A phenylalanine on a helix near the C terminus of the target, a bacterial BrnT family toxin, marks the site addressed by this nanobody. Around it lie other hydrophobic side chains of the same helix, a strand bearing a tryptophan and an isoleucine, and an acidic stretch leading into a loop.

Target sequence: MVYTKNKSFSFEWDNLKSEKNLKKHGVSFELAMTVFDDPWAWITTDEKHSTVTEVREWIVGLSDNGVLVVVFTKRLHGKVYRIISARAASRRERRIYEDFKKLSF

Starting nanobody sequence: EVKLVESGGGLVQPGGSLRLSCAASGFIGDFNLAGWYRQTPGKQRDLVADINILGRTRYGDSVKGRFTISRDNTKNTVYLQMNSLKPEDTAVYYCARFTVIGGTAYAYWGQGTQVTVSS

The predicted pose of the binder on its target:
């Protein structure tokens, strides 16, 4: 399923994974998309779960409902962002996010 | 070691244009946020513009529509195009880059470049 929220790239995900993620973490992938609009979001590579053909990345940012951690990968040379999982940020991850935001002001 | 070098400042008449450049050298990982800030004597440093790793931009209210931030990843450089310059734009302009490494947030600042807009 493909969702377009931003003209520079679009989102996709597996609907079954989205349903499973919502049941497990209480976070829809529709909500997860909103993290990508946060100017203070930070991104890092998930080297542990990346392969040569699929680089997985974490984005930590403010969604329409709280700070989330979203795991994604880029497809089609960055034109499509595939959401793999999403969850609420831990207390430590929220603190890192707030520290980053304070430095960038 | 990361080093940020600003260039492109100077003296310009009101209504003129300048383009600031901020080149990074040394180790350069993924900067999650890069931006331009300005400071006048006796005042706090103000955000002029920033751009994040996804290309999202923000502008200070007083510069919206006149200034444009951009980046060139192949040159590891961030630019600020300043158009329709006004005397109140006179300040020292600093570039900065921000990242998170190993759970710690870091900020890197340039030395600043003077922009003077006078009639």
């Amino acid at each position: 399923m493909v969702y377009t929220k931003n003209k520079s790239f679009s989102f996709e995900w597996d609907n079954l994974k989205s349903e499973k993620n919502l049941k497990k973490h209480g976070v829809s992938f529709e909500l997860a998309m909103t993290v990508f609009d946060d100017p203070w979001a930070w991104i890092t590579t998930d080297e542990k779960h990346s392969t040569v053909t699929e680089v997985r990345e974490w984005i930590v940012g403010l969604s329409d409902n709280g700070v989330l951690v979203v795991v994604f990968t880029k497809r089609l040379h960055g034109k499509v962002y595939r959401i793999i999982s999403a969850r609420a940020a831990s207390r430590r991850e929220r603190r890192i996010y707030e520290d980053f935001k304070k430095l960038s002001f | 070691e990361v080093k940020l070098v600003e260039s492109g400042g100077g003296l310009v008449q009101p209504g003129g244009s300048l383009r600031l450049s901020c080149a990074a050298s040394g180790f350069i990982g993924d900067f999650n946020l890069a931006g331009w800030y300005r400071q006048t004597p006796g005042k706090q440093r103000d955000l002029v513009a920033d751009i994040n790793i996804l290309g999202r931009t923000r502008y200070g209210d007083s510069v919206k529509g006149r200034f444009t931030i951009s980046r060139d990843n192949t040159k590891n450089t961030v630019y600020l195009q300043m158009n329709s310059l006004k005397p109140e734009d006179t300040a020292v302009y600093y570039c900065a880059r921000f990242t998170v490494i190993g759970g710690t947030a870091y900020a890197y600042w340039g030395q600043g470049t003077q922009v003077t807009v006078s009639s």

All structures and changes in binding described here are computed, not measured. Residues are numbered sequentially along each chain, without an antibody numbering scheme.

In the starting model, the binder's CDR3 covers target I96, D99, L103, S104 and the phenylalanine, F100. CDR1 reaches from this helix to target W42 and I43, while CDR2 meets target F36, D37, P39, W40, I43 and Y81. Each mutant is built on and compared with the baseline, the best design up to that point.

## Mutant 1: A105K

A105K replaces a CDR3 alanine that rests against target D99, F100 and L103. The substitution is predicted to be strongly deleterious and is dropped. No reliable bound pose emerges. Although lysine could in principle pair with target D99, its long, charged side chain probably does not fit so close to the helix.

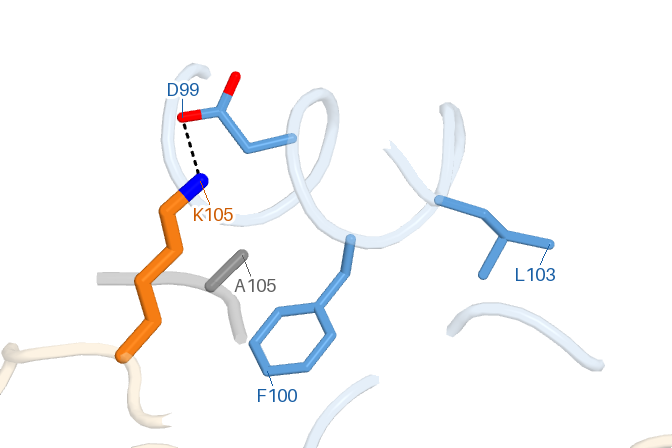
A105K beside target D99, F100 and L103, with the old side chain in gray, the new one in orange and target residues in blue. Throughout, dashed lines are the polar contacts of just the one model drawn; the text goes by what most predictions agree on, which may be fewer bonds.

## Mutant 2: Y106L

Y106L changes a CDR3 tyrosine that only grazes target L103. The mutant ranks better and becomes the baseline. Leucine is just as peripheral, but binder R56 gains a hydrogen bond to the backbone of target D37. The local contacts do not explain the gain.

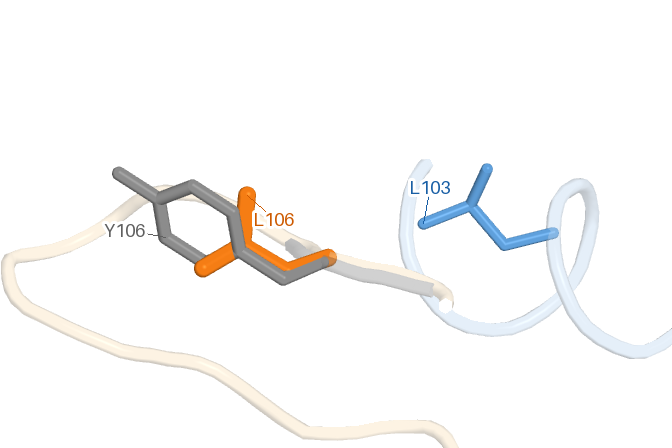
Y106L next to target L103.

## Mutant 3: N32Q

N32Q lengthens a CDR1 residue that contacts target W42 and F100 and hydrogen-bonds to the backbone of target I43. The modelled interaction gets stronger, and the substitution is kept. Glutamine preserves these contacts and also packs against I43. Its extra methylene probably fills the space better while retaining an amide for the backbone.

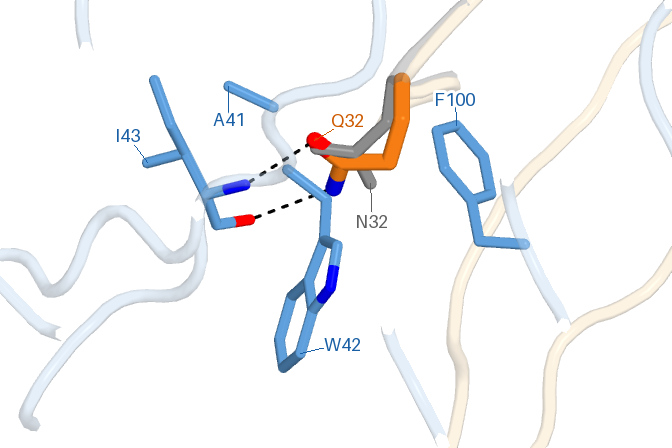
N32Q among target A41, W42, I43 and F100.

## Mutant 4: R56I

R56I removes a CDR2 arginine that lies against target D37, forming a salt bridge with its side chain and a hydrogen bond to its backbone. The modelled interface improves, so R56I joins the baseline. Isoleucine packs against target D37 and P39, while binder L54 loses contact with target Y81. Nonpolar contact with the proline may be worth more than a charge pair that competes with water.

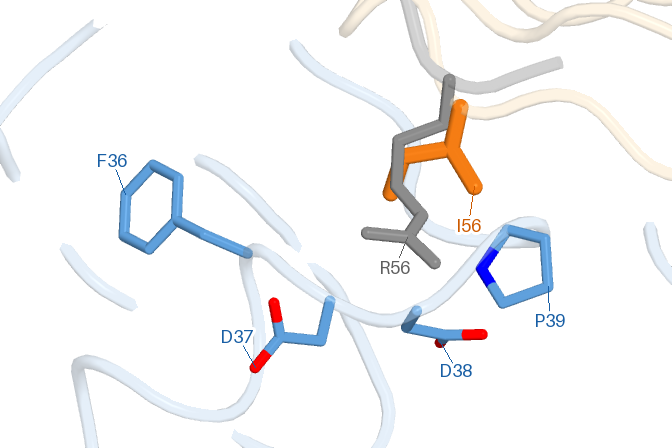
R56I alongside target F36, D37, D38 and P39.

## Mutant 5: A105P

A105P puts proline in place of the alanine facing target D99, F100 and L103. It is predicted to be neutral and is not adopted. Proline keeps those contacts and reaches target I96, which binder V100 releases. Binder Y37 trades contact with target F105 for a hydrogen bond to the backbone of target S104. The compact ring appears to fit where lysine does not.

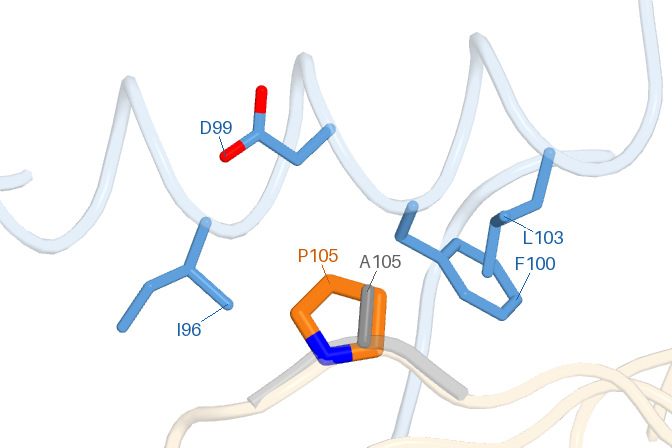
A105P with target I96, D99, F100 and L103.

## Mutant 6: Q32N, F98L, T104E, A105P

Q32N shortens the glutamine at target W42, I43 and F100. In CDR3, F98L replaces a ring touching target F100, L103 and S104, T104E alters a residue without a steady partner, and A105P changes the helix-facing alanine. The combination ranks worse and is discarded.

Binder N32 loses its packing against target I43, leucine keeps the ring's partners, and glutamate finds none. Proline again takes over target I96 from binder V100. The shorter amide is a plausible cause, given mutant 3, but this set does not isolate it.

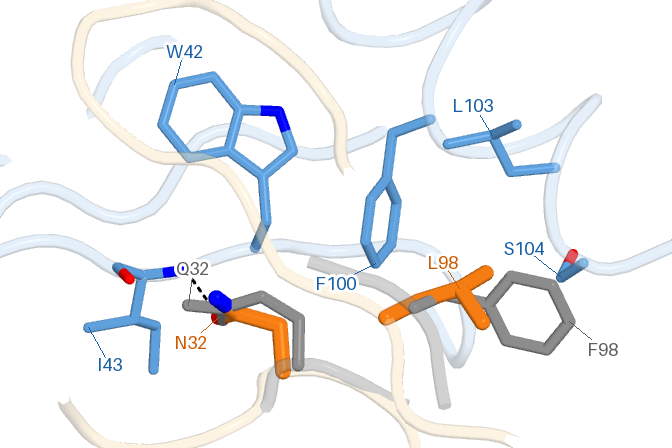
Q32N and F98L with target W42, I43, F100, L103 and S104.

## Mutant 7: I28T

I28T alters a CDR1 isoleucine with no persistent target contact. Predicted binding is essentially unchanged, and the baseline stands. Threonine also stays clear of the target, which probably explains the tolerance. Elsewhere, binder Y37 gains a hydrogen bond to the backbone of target S104.

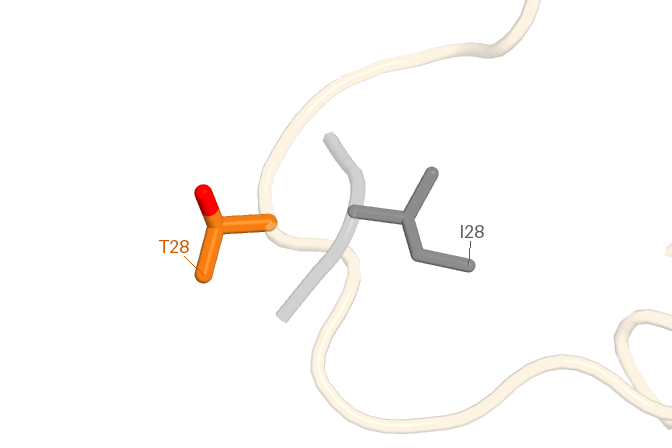
I28T, with the old binder laid onto the new pose and no target residue near enough to draw.

## Mutant 8: Q32I

Q32I replaces the glutamine that touches target W42, I43 and F100 and bonds to the I43 backbone. The modelled interface deteriorates sharply, and glutamine stays. The complex cannot be placed with confidence. Despite the hydrophobic neighbours, isoleucine is probably unsuitable because it branches near the main chain and its side chain cannot hydrogen-bond.

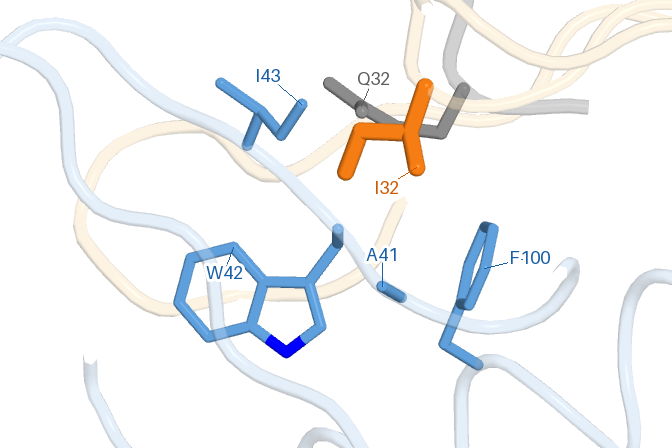
Q32I among target A41, W42, I43 and F100.

## Mutant 9: T99D

T99D introduces a charge at a CDR3 threonine that brushes target F100. The mutant ranks about level with the baseline and is set aside. Aspartate makes similarly marginal contact, suggesting that this side chain contributes little directly. Binder L33 settles against target F100 without evident benefit.

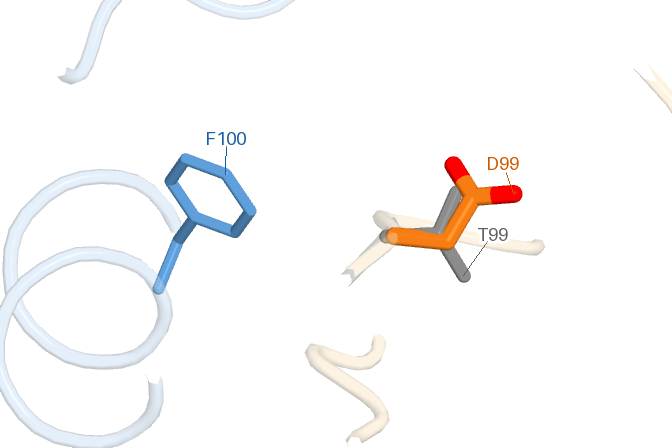
T99D near target F100.

## Mutant 10: L106V

L106V trims the CDR3 leucine at the edge of target L103. The modelled interaction is about as strong as before, so leucine remains. Valine likewise only skims L103. Both aliphatic residues serve here, though the contacts do not show why tyrosine fares less well.

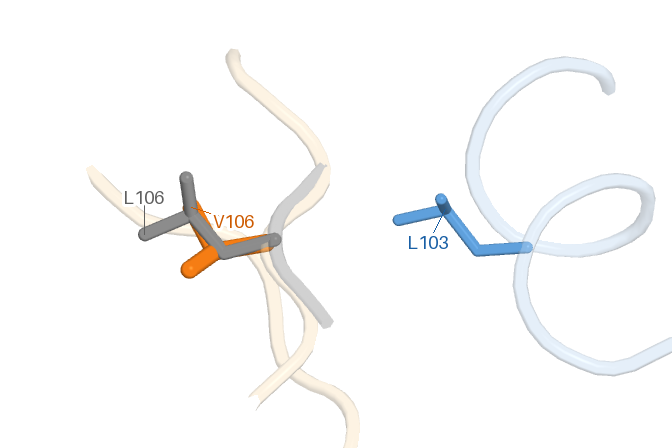
L106V next to target L103.

## Mutant 11: Q32I, N52M, T99Y, A105L

Q32I removes the amide bonded to target I43, and N52M replaces a CDR2 asparagine that rests on target P39 and hydrogen-bonds to the backbone of target D38 and P39. T99Y enlarges a residue grazing target F100, and A105L enlarges the alanine against target D99, F100 and L103. Together they are predicted to diminish binding greatly, and none is kept.

The model yields no dependable pose. Q32I is severely unfavorable alone and could account for the result, so the effects of the other three remain unresolved.

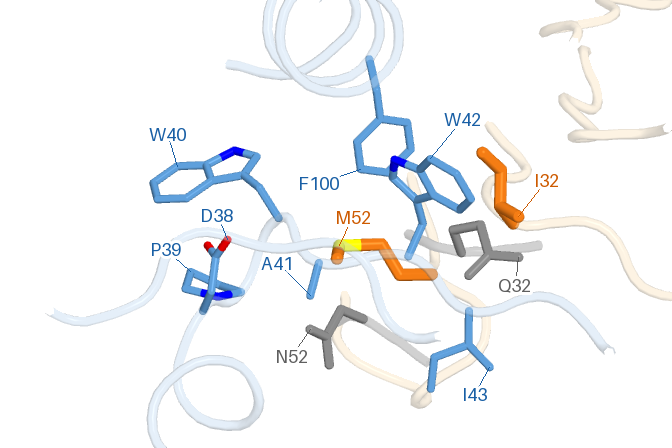
N52M and Q32I with target D38 through I43 and F100.

## Mutant 12: L33W

L33W enlarges a CDR1 leucine in light contact with target P39, W40, F100 and S104. The modelled interaction gets weaker, and the substitution is rejected. Tryptophan packs against target W40, F100, L103 and S104, and binder L47, T57 and Y59 gain contacts with the target's N terminus. However, binder R58 loses target P39 and binder F98 loses target S104, suggesting that the bulky ring disturbs its neighbours' fit.

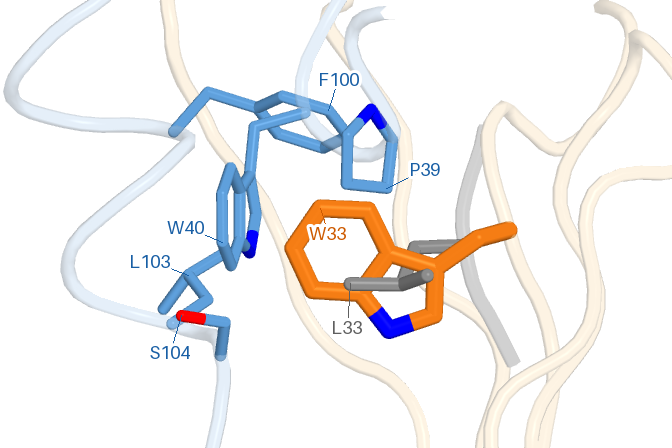
L33W amid target P39, W40, F100, L103 and S104.

## Mutant 13: G103P

G103P constrains a CDR3 glycine that just reaches target I96. The predicted effect is neutral, leaving the baseline unchanged. Proline makes only glancing contact with target R92 and I96. This part of the loop seems to accept stiffening without profiting from it.

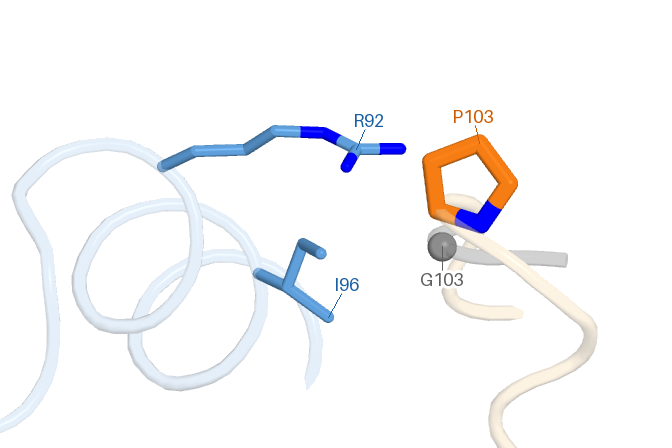
G103P near target R92 and I96.

## Mutant 14: F98L

F98L, now alone, replaces the CDR3 ring against target F100, L103 and S104. The modelled interface neither improves nor deteriorates appreciably, and phenylalanine is retained. Leucine contacts the same residues, so hydrophobic coverage appears to matter more than aromaticity.

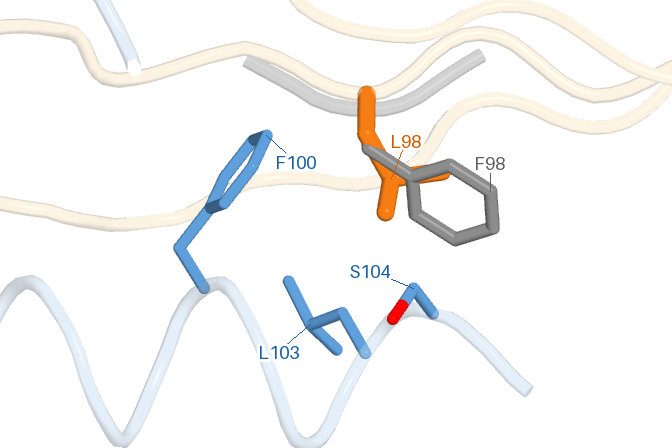
F98L facing target F100, L103 and S104.

## Mutant 15: Q32N

Q32N alone shortens the glutamine lying against target W42, I43 and F100. The reversal is predicted to be deleterious and is not carried forward. Asparagine keeps the hydrogen bond to the I43 backbone but no longer packs on that residue, and contacts shift at both target termini. This agrees with mutant 3 in suggesting that reach matters, and it could explain mutant 6.

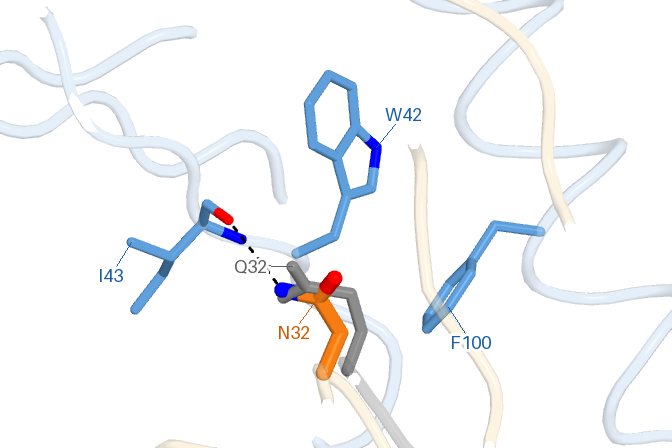
Q32N with target W42, I43 and F100.

## Mutant 16: Q32D, I56G, F98L, A107K

Q32D places an acid at the position bonded to target I43, and I56G deletes the side chain covering target D37 and P39. F98L changes the ring at target F100, L103 and S104, while A107K replaces a CDR3 alanine on target L103. This mutant ranks far worse, and the baseline holds.

No trustworthy pose is available. F98L is neutral alone, so the likelier causes are the charges introduced beside hydrophobic residues and the lost isoleucine, although their contributions cannot be separated.

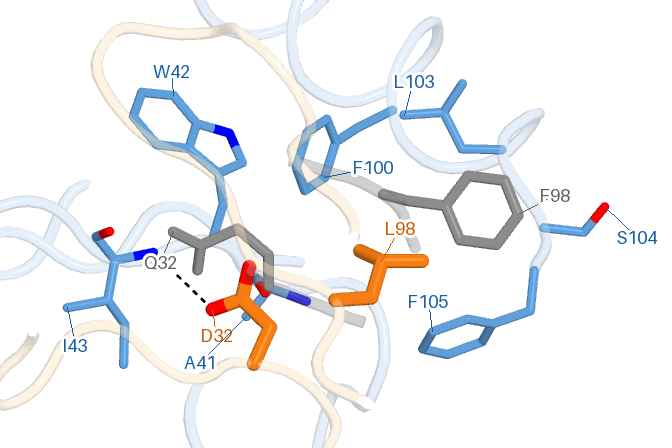
Q32D and F98L with target A41, W42, I43, F100, L103, S104 and F105.

## Mutant 17: L33I, T57I, T99D, A105P

L33I reshapes the leucine loosely touching target P39, W40, F100 and S104, and T57I changes a CDR2 threonine with no steady partner. T99D alters the residue brushing target F100, and A105P replaces the alanine against target D99, F100 and L103. The set is predicted to boost binding, and all four enter the baseline.

Binder I33 packs against target F100, binder I57 grazes target Y3 and T4, and the new aspartate remains marginal. Proline contacts target D99 and F100 but not L103. Binder R58 gains a hydrogen bond to the backbone of target S104, while binder V100 loses target I96. Because T99D and A105P are individually neutral, the gain may come from either isoleucine or from the combination.

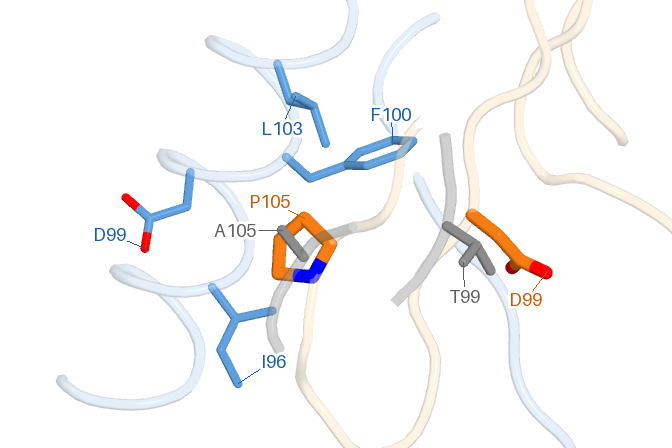
A105P and T99D with target I96, D99, F100 and L103.

## Mutant 18: Y59R

Y59R replaces a CDR2 tyrosine in faint contact with target M1. The ranking hardly moves, and tyrosine is kept. Arginine has no stable target partner, suggesting that the original contact contributes little.

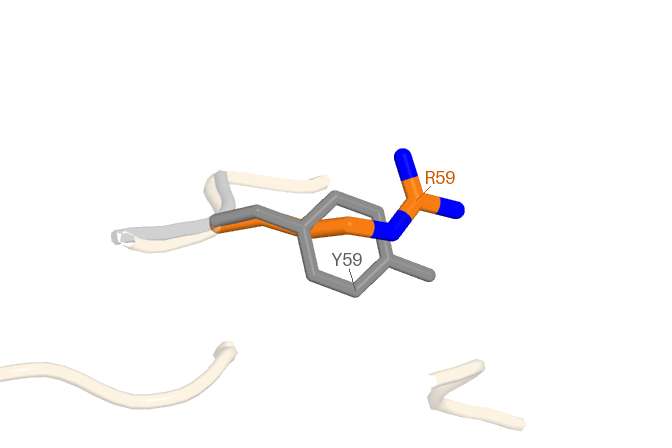
Y59R, with no target residue close enough to be shown.

## The best design and what the predictions favor

Mutant 17 is the best design overall, ranking far better than the start with a confidently predicted interface. It carries N32Q, L33I, R56I, T57I, T99D, A105P and Y106L.

Final sequence: EVKLVESGGGLVQPGGSLRLSCAASGFIGDFQIAGWYRQTPGKQRDLVADINILGIIRYGDSVKGRFTISRDNTKNTVYLQMNSLKPEDTAVYYCARFDVIGGTPLAYWGQGTQVTVSS

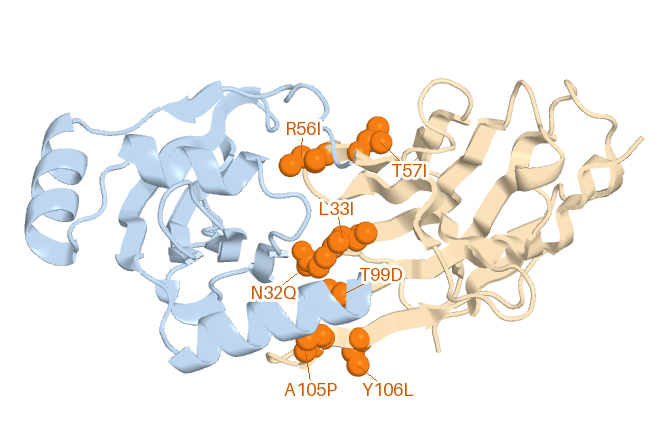
The whole final complex, with the target in pale blue, the binder in pale orange and side chains that differ from the start as orange spheres.

The predictions favor close hydrophobic packing around target F100 and W42, supported by hydrogen bonds to the target backbone. At binder position 32, glutamine is the best residue tested, probably because it reaches both rings while bonding to target I43. Binder I33, F98, V100, P105 and A107 cover the target helix, with leucine also acceptable at 98 and alanine at 105. Leucine or valine suits the peripheral position 106.

In CDR2, isoleucine is preferred to arginine at binder position 56, even beside target D37. Binder I53 and L54 supply hydrophobic contact with target I43, while binder N52 and R58 bond to the backbone of the target's loop and C terminus, respectively. Framework Y37, R45 and W109 surround target F105. These supporting residues are not tested individually.

The predictions argue against a shorter amide or a branched hydrophobe at binder position 32, tryptophan at 33 and lysine at 105. Less certainly, they disfavor charges at 32 and 107 and glycine at 56. The single substitutions at marginal binder positions 28, 59, 99 and 103 make little predicted difference, whereas positions facing target F100 directly appear to need side chains closely matched to the available space.